The target is General stress protein 26 from Bacillales.

Target sequence: MSNNDVKNQILSVLDDYTIGTLATIQDGKPYSRFMMFFHEDLVLYTATNKDTHKVEELEKNPYVHILLGYDGQGWSDPYVEVEAKVNVETNEELKKKFWNEKLKEWIKSPDDPNYLLLQLTPERMRYFDKAGSKPKEI

Starting minibinder sequence: DNLLPDAALKRLTSRMNMAQLLQVMRVLRKKLKALKRAGASKKAIQAVKRAMDLTIIEMMKRPEKDGNAKQQQ

Co-folded model of the target and the binder:
């Protein structure tokens, strides 16, 4: 099926790329940074330190944009654009599941009181076969 | 493969700009895909994944440097 095929293409990009950009809005201006992303099905997650400016931005405007797959080096590489709404995930089992040693520079342990897990619920997902292609949506 | 020790790789990547780090990631991602296609050992695949992880950590330390967005304060 067309939608099931597009979903599988999106999941393949999410599986292959753990780092992407998270764009947020502060005072009407966009800001972006590289973040590590996790997923369960099509729902995305990212871990952050609650004392960062991005958390203050998200409290004021919870809508974000995520770009995964495109690295500026290959015209033929597929990628995904995600429009999402951010929610704080408080489930301790998920926080332990997604914490890993790569995060130690910012979050010392899964029990770190500054550890904030963000749930990124997609409102729109667009899959591109390559740079400049017409997107496919689910 | 014969990847550098973690300390040496961290030192090398810390001197790279973002364009260089993205190129490293592209090379490592292609290598990972090739190893998986060839049915390479779990150890060989893990070594490439470790190098990618260290590169990702370095990338995440960098604020966006172009004029389109800036993370401050």
């Amino acid at each position: 099926m067309s939608n099931n095929d597009v979903k599988n293409q999106i999941l393949s990009v999410l599986d292959d790329y753990t780092i992407g950009t998270l764009a947020t809005i502060q005072d009407g201006k966009p800001y972006s940074r590289f973040m590590m992303f996790f997923h369960e099905d099509l729902v995305l997650y990212t871990a952050t330190n609650k004392d960062t400016h991005k958390v203050e931005e998200l409290e004021k405007n919870p809508y974000v944009h995520i770009l995964l797959g495109y690295d500026g080096q290959g015209w033929s590489d597929p990628y995904v654009e995600v429009e999402a709404k951010v929610n704080v995930e408080t489930n301790e089992e998920l926080k332990k599941k997604f914490w890993n040693e790569k995060l130690k520079e910012w979050i010392k342990s899964p029990d770190d009181p500054n550890y904030l897990l963000l749930q990124l619920t997609p409102e729109r997902m667009r899959y591109f076969d390559k740079a400049g292609s017409k997107p496919k949506e689910i | 493969d014969n990847l550098l020790p973690d300390a040496a790789l961290k030192r090398l990547t810390s001197r790279m700009n973002m364009a260089q780090l993205l190129q490293v990631m592209r090379v490592l991602r292609k290598k990972l895909k090739a190893l998986k296609r060839a049915g390479a050992s779990k150890k060989a695949i893990q070594a490439v994944k470790r190098a990618m992880d260290l590169t990702i950590i370095e990338m995440m330390k960098r604020p966006e440097k172009d004029g389109n967005a800036k993370q401050q304060q």

All structures and effects on binding described here are computed predictions, not measurements.

## Candidate 1

With p.Ile57Leu in binder helix 3 and p.Lys70Gln in helix 4, the candidate ranks worse than the starting design. Neither protein is placed reliably on the target, so contacts cannot explain the difference. The starting design remains the current lead.

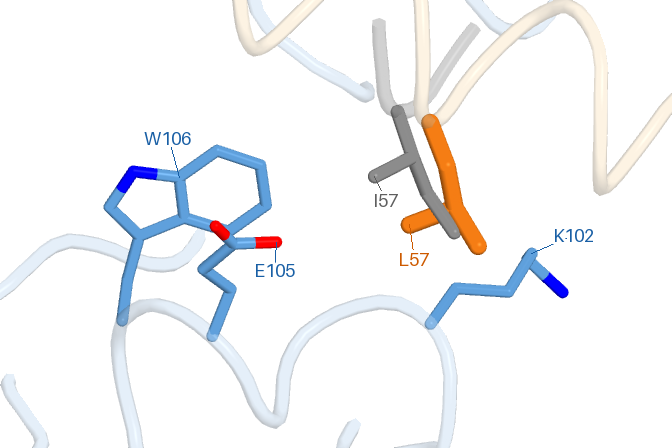
The p.Ile57Leu site with target Lys102, Glu105 and Trp106; close-ups show the old side chain in gray, the new in orange and target residues in blue. These views use one predicted model apiece and draw its polar contacts as dashes; the text follows the consensus of the predictions, so the two can differ.

## Candidate 2

Combining p.Arg29Met in helix 2 with p.Met59Phe in helix 3 makes predicted binding stronger. A defined binding mode appears, with binder Met29 against target Asp16 and binder Phe59 against target Ile19 and Phe34. An aromatic ring plausibly suits that nonpolar patch, though either substitution could be responsible. Both are carried forward.

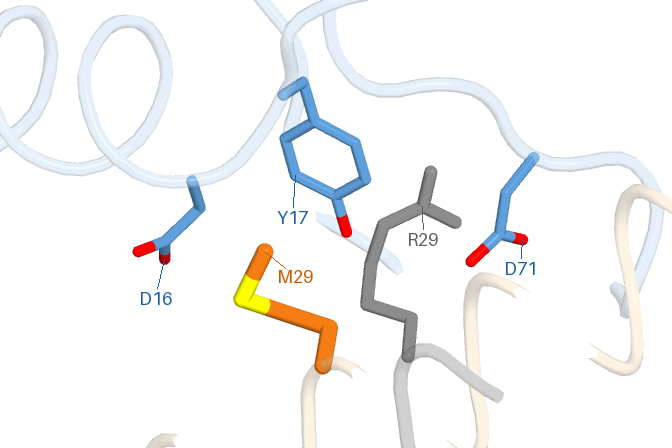
The p.Arg29Met site with target Asp16, Tyr17 and Asp71.

## Candidate 3

The substitutions p.Lys30His, p.Lys65Phe and p.Gln71Asp come out far ahead in the prediction. Neither lysine has a consistent partner, whereas His30 in binder helix 2 hydrogen-bonds to target Asp77, and Phe65, in the loop after helix 3, lies against target Phe34, Met35 and Met36. Binder position 71 stays peripheral.

The binder also repositions: its Leu22 reaches target Phe34, and its Met60 leaves target Ile19 and Phe34 for Lys102. Burial of nonpolar surface probably contributes, but the substitutions cannot be credited separately. This candidate becomes the current lead.

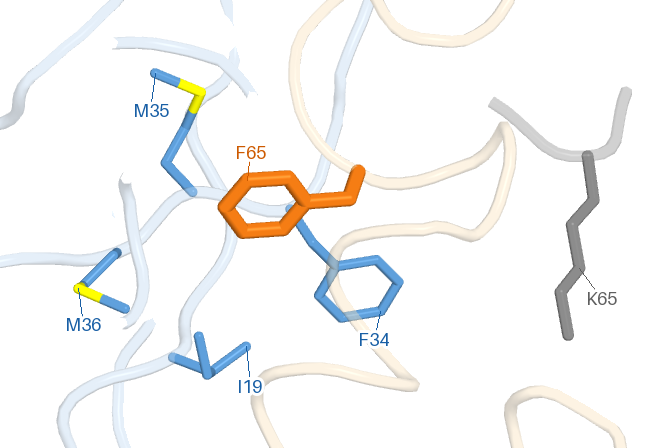
The p.Lys65Phe site with target Ile19, Phe34, Met35 and Met36, the old binder overlaid on the new pose.

## Candidate 4

Predicted affinity decreases with p.Met18Val, p.Ile57Phe and p.Phe59Val. Binder position 18 keeps its contact with target Phe34, and position 57 trades target Lys102 for Glu105. Binder Val59 only grazes target Ile19 and loses Phe34, suggesting that valine is too short to replace the ring.

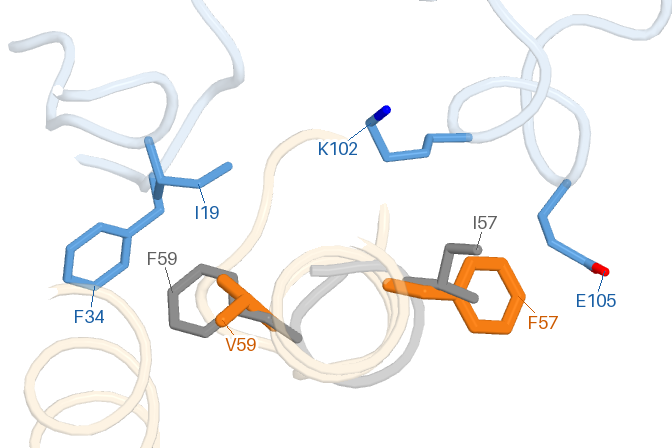
The p.Ile57Phe and p.Phe59Val sites with target Ile19, Phe34, Lys102 and Glu105.

## Candidate 5

A candidate carrying p.Ile56Leu, p.Asp66Asn and p.Gln72Glu ranks far worse than the current lead. Binder Leu56 still meets target Ile19 and Lys102, and position 72 loses only a marginal contact with target His53. In the binder loop, Asn66 retains the backbone pairing with target Phe34 and the hydrogen bond to Thr48, but offers target Lys54 neutral hydrogen bonds in place of a salt bridge. The lost charge may matter, although these modest changes do not clearly explain so large a drop.

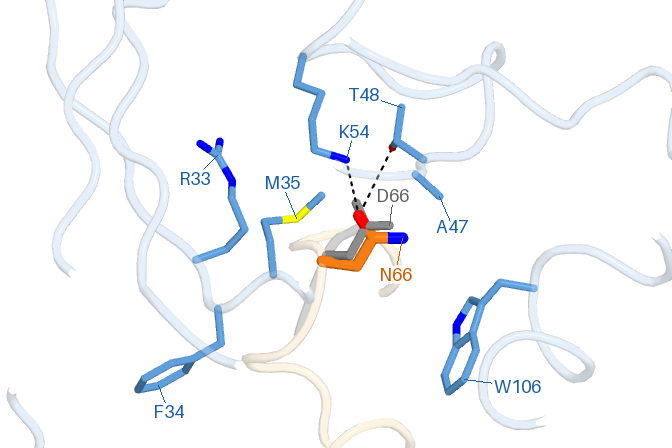
The p.Asp66Asn site with target residues including Phe34, Met35, Thr48 and Lys54.

## Candidate 6

Together, p.Ile57Tyr, p.Lys61Gly and p.Glu64Lys are predicted to be severely damaging. In the current lead, Ile57 rests on target Lys102, Lys61 skims target Trp106, and Glu64 pairs its backbone with target Phe34. The candidate has no dependable placement. Glycine may loosen helix 3, or charge reversal may disturb the loop, but the cause is unresolved.

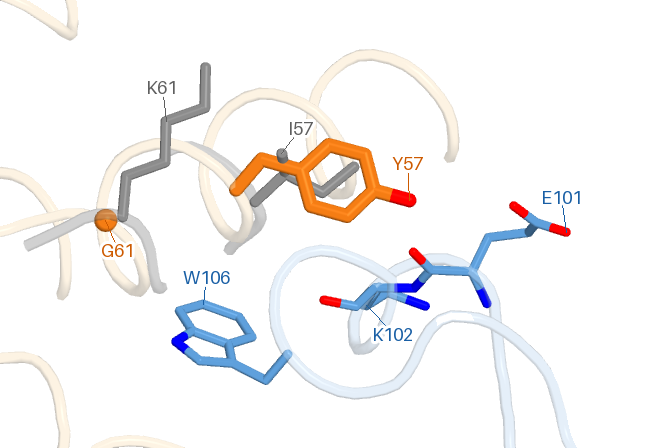
The p.Ile57Tyr and p.Lys61Gly sites with target Glu101, Lys102 and Trp106.

## Candidate 7

With p.Arg26Pro, p.Lys33Leu and p.Phe65His, predicted binding is much weaker. The binding mode becomes uncertain, and each substitution offers a possible reason. Binder Arg26 and Lys33 supply the current lead's salt bridges to target Asp77 and Asp16, respectively, which neutral replacements cannot form. Proline also tends to break helices, and histidine is more polar than the ring it replaces beside target Met35 and Met36.

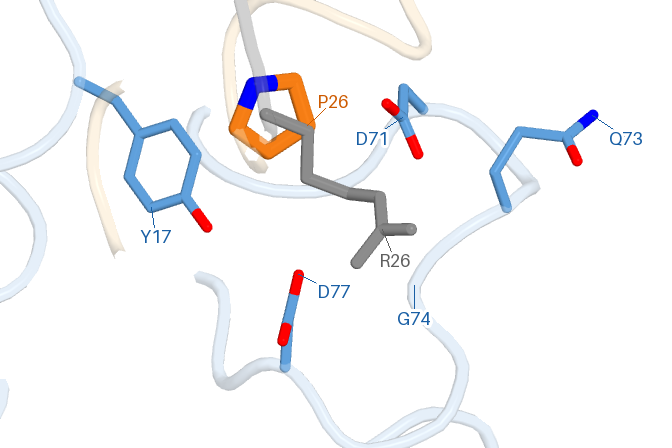
The p.Arg26Pro site with target Tyr17, Asp71, Gln73, Gly74 and Asp77, the variant overlaid on the earlier pose.

## Candidate 8

Restoring starting residues through p.Met29Arg, p.Phe59Met and p.Phe65Lys puts the candidate far behind in the prediction. Both binder rings that meet target Phe34 are gone, as is the methionine beside target Asp16 and Tyr17, and no clear docking arrangement emerges. Binder His30 and Asp71 appear insufficient to hold the interface by themselves.

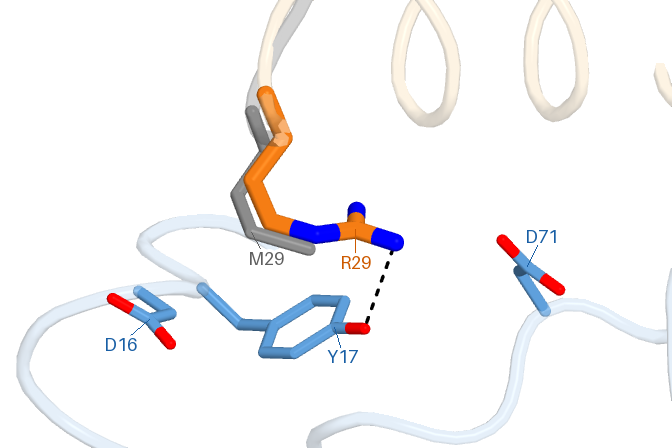
The p.Met29Arg site with target Asp16, Tyr17 and Asp71.

## Candidate 9

The helix 3 substitutions p.Met60Glu and p.Lys61Leu sharply decrease predicted affinity. Binder Met60 nestles among target Met36, Lys102, Leu103 and Trp106, of which glutamate retains only Met36 and Trp106. A carboxylate is probably costly in this largely nonpolar pocket. Binder position 61 also loses its faint contact with target Trp106, and some helix 2 packing disappears.

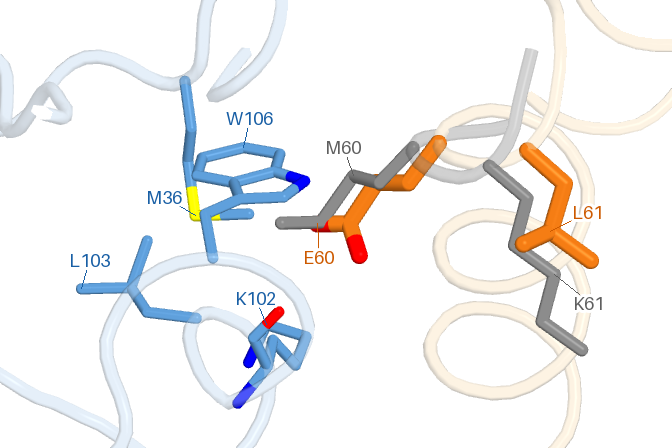
The p.Met60Glu and p.Lys61Leu sites with target Met36, Lys102, Leu103 and Trp106.

## Candidate 10

Changing the loop with p.Glu64Asp and p.Phe65Gly gives a candidate that ranks far worse. Both new residues merely brush the target, and the binder shifts. Its Asp66 loses backbone pairing with target Phe34, as does position 64, and its Met60 withdraws from target Lys102 and Leu103. The original side chains may therefore help hold the loop's backbone against the target strand.

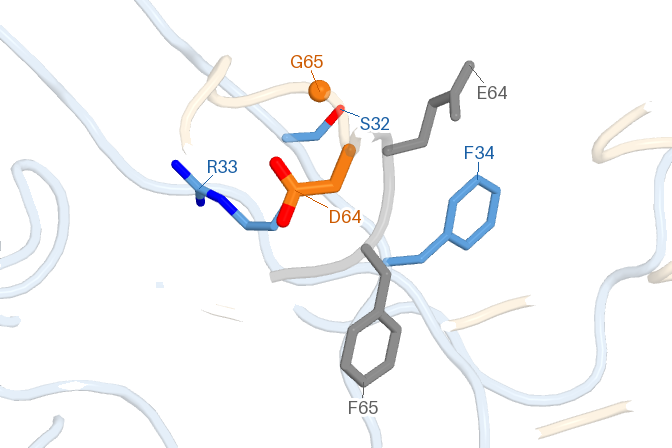
The p.Phe65Gly and p.Glu64Asp sites with target Ser32, Arg33 and Phe34, the old binder overlaid on the new pose.

## Candidate 11

The set p.Met18His, p.Phe59Tyr and p.Gln73His is predicted to be highly damaging. Binder Met18 and Phe59 both touch target Phe34 in the current lead, while the terminal residue has no regular partner. Adding polar groups around that ring may be unfavorable, but the candidate's placement is too uncertain to confirm this.

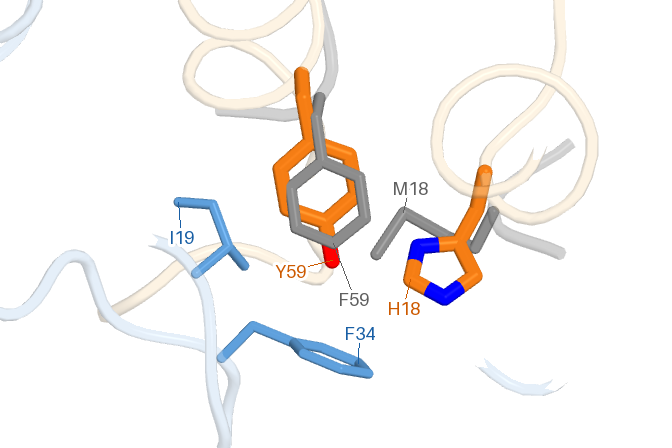
The p.Phe59Tyr and p.Met18His sites with target Ile19 and Phe34.

## Candidate 12

With p.Leu3Phe, p.Ala19Ser and p.Gln23Leu, predicted affinity increases. Target Gln73, previously only grazed by binder position 23, now lies against Leu23 and forms a backbone-mediated hydrogen bond with binder Ser19. Binder Arg26 gains hydrogen bonds to target Tyr17 and the Gly69 backbone, while binder Phe3 makes no lasting contact. A closer fit of helix 2 against these target loops is the likely explanation. All three substitutions enter the current lead.

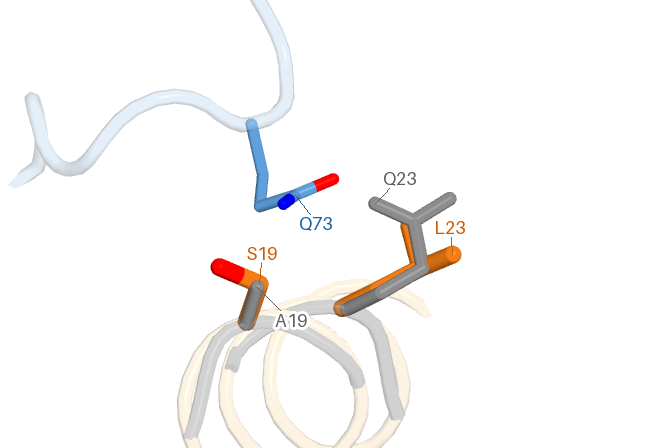
The p.Gln23Leu and p.Ala19Ser sites with target Gln73.

## Candidate 13

Introducing p.Ser19Asn, p.Leu23His and p.Met60Trp makes predicted binding far weaker. No reliable complex is modelled. Tryptophan may overfill the pocket beside target Met36 and Trp106, but the simultaneous changes facing target Gln73 could also be responsible.

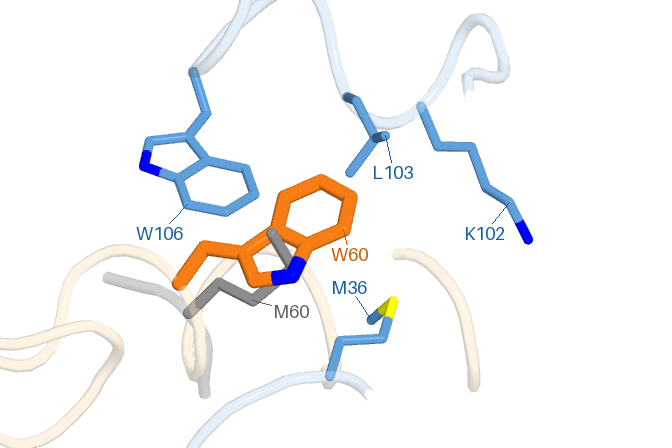
The p.Met60Trp site with target Met36, Lys102, Leu103 and Trp106.

## Candidate 14

The reversions p.His30Lys and p.Phe59Met come out behind in the prediction. Binder Lys30 replaces the hydrogen bond to target Asp77 with a salt bridge, while binder Met59 keeps target Ile19 but misses Phe34. Binder Arg26 also loses packing against target Tyr17. The new ion pair apparently does not offset these losses.

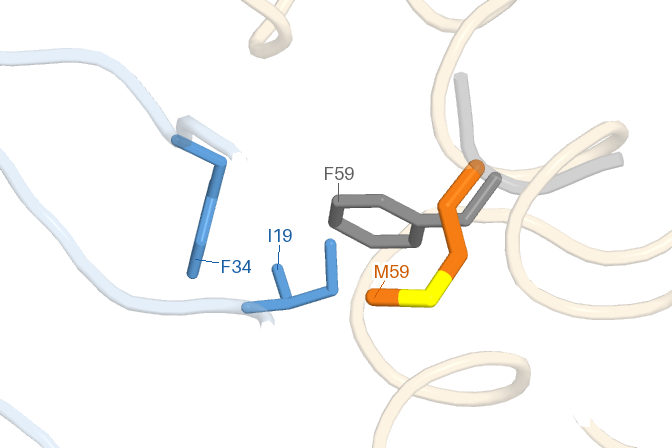
The p.Phe59Met site with target Ile19 and Phe34.

## Candidate 15

A candidate with p.Ser19Ala, p.Met29Arg and p.Phe59Met ranks worse. Binder Arg29 hydrogen-bonds to the backbone of target Asp16, but Ala19 gives up the bond to target Gln73, and Met59 again misses target Phe34. Binder Arg26 loses its bonds to target Tyr17 and Gly69, so the cost may be spread over both helices.

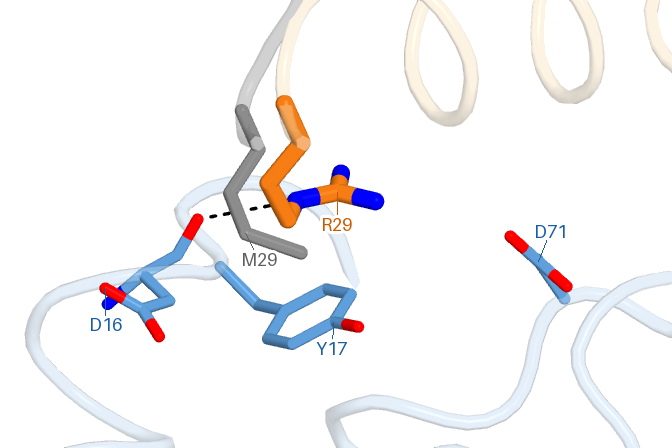
The p.Met29Arg site with target Asp16, Tyr17 and Asp71.

## Candidate 16

Pairing p.Met29Leu with p.Lys33Glu is predicted to be damaging. Leucine preserves the contacts with target Asp16 and Tyr17, whereas binder Glu33 puts a negative charge beside target Asp16 in place of a salt bridge. Repulsion is a reasonable explanation, though binder Ser19 also loses its bond to target Gln73.

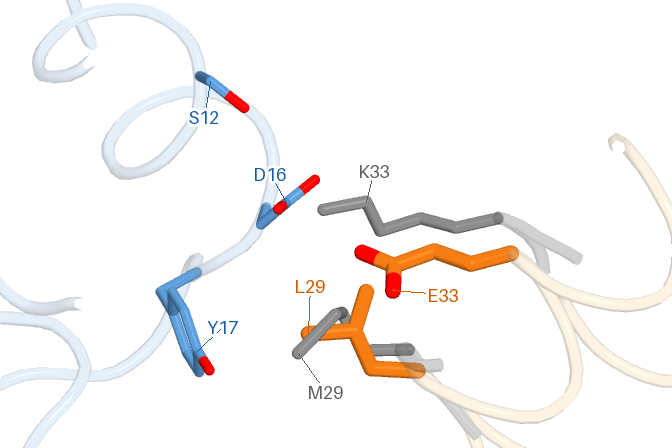
The p.Met29Leu and p.Lys33Glu sites with target Ser12, Asp16 and Tyr17.

## Candidate 17

With p.Ser19Ala, p.Met29Arg and p.Glu64Asp, predicted binding is much weaker. As in candidate 15, binder positions 19 and 26 lose hydrogen bonds to target Gln73 and Tyr17, respectively. Here the shorter Asp64 also forfeits backbone pairing with target Phe34. The larger drop despite retaining binder Phe59 suggests that position 64 is sensitive to length, consistent with candidate 10, although neither isolates it.

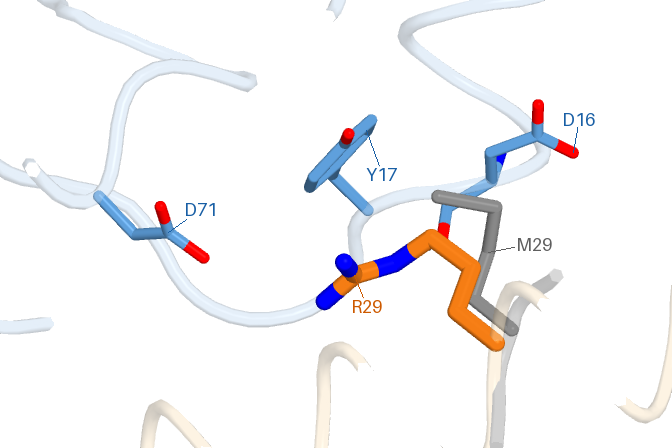
The p.Met29Arg site with target Asp16, Tyr17 and Asp71.

## What the predictions favor

Candidate 12 is the best design overall and ranks far better than the start. It carries p.Leu3Phe, p.Ala19Ser, p.Gln23Leu, p.Arg29Met, p.Lys30His, p.Met59Phe, p.Lys65Phe and p.Gln71Asp.

Final sequence: DNFLPDAALKRLTSRMNMSQLLLVMRVLMHKLKALKRAGASKKAIQAVKRAMDLTIIEFMKRPEFDGNAKDQQ

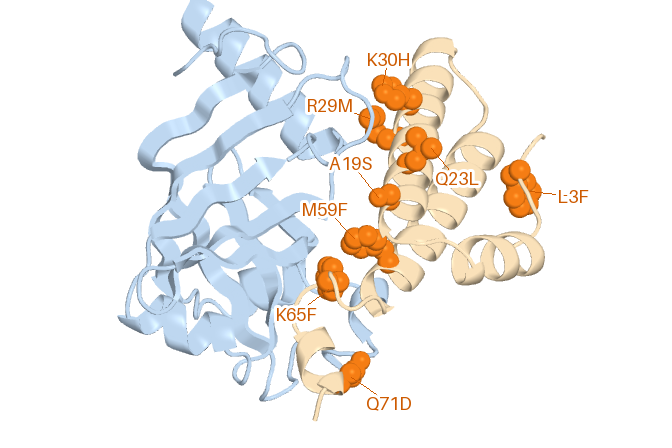
The final complex, with the target in pale blue, the binder in pale orange and side chains that differ from the start as orange spheres.

Because substitutions come in groups, individual preferences remain inferences. The predictions favor a nonpolar center around target Ile19 and Phe34 to Met36, covered by binder Met18, Leu22, Ile56 and the aromatic Phe59 and Phe65. Next to it, a flexible, uncharged Met60 suits the pocket containing target Leu103 and Trp106. In the binder loop, Glu64 and Asp66 are preferred: their backbones pair with target Phe34, and the aspartate complements target Lys54.

Around this center, the predictions favor matched charges and hydrogen bonds: binder Arg26 with target Asp71 and Asp77, His30 with target Asp77, Lys33 with target Asp16, and Asp53 with target Lys102. Binder Ser19 and Leu23 suit target Gln73, and Met29 suits target Asp16 and Tyr17. They disfavor combinations that shrink or add polarity to the central rings, put charge or bulk at binder position 60, shorten Glu64, remove the salt bridges, or introduce proline or glycine into the contacting helices.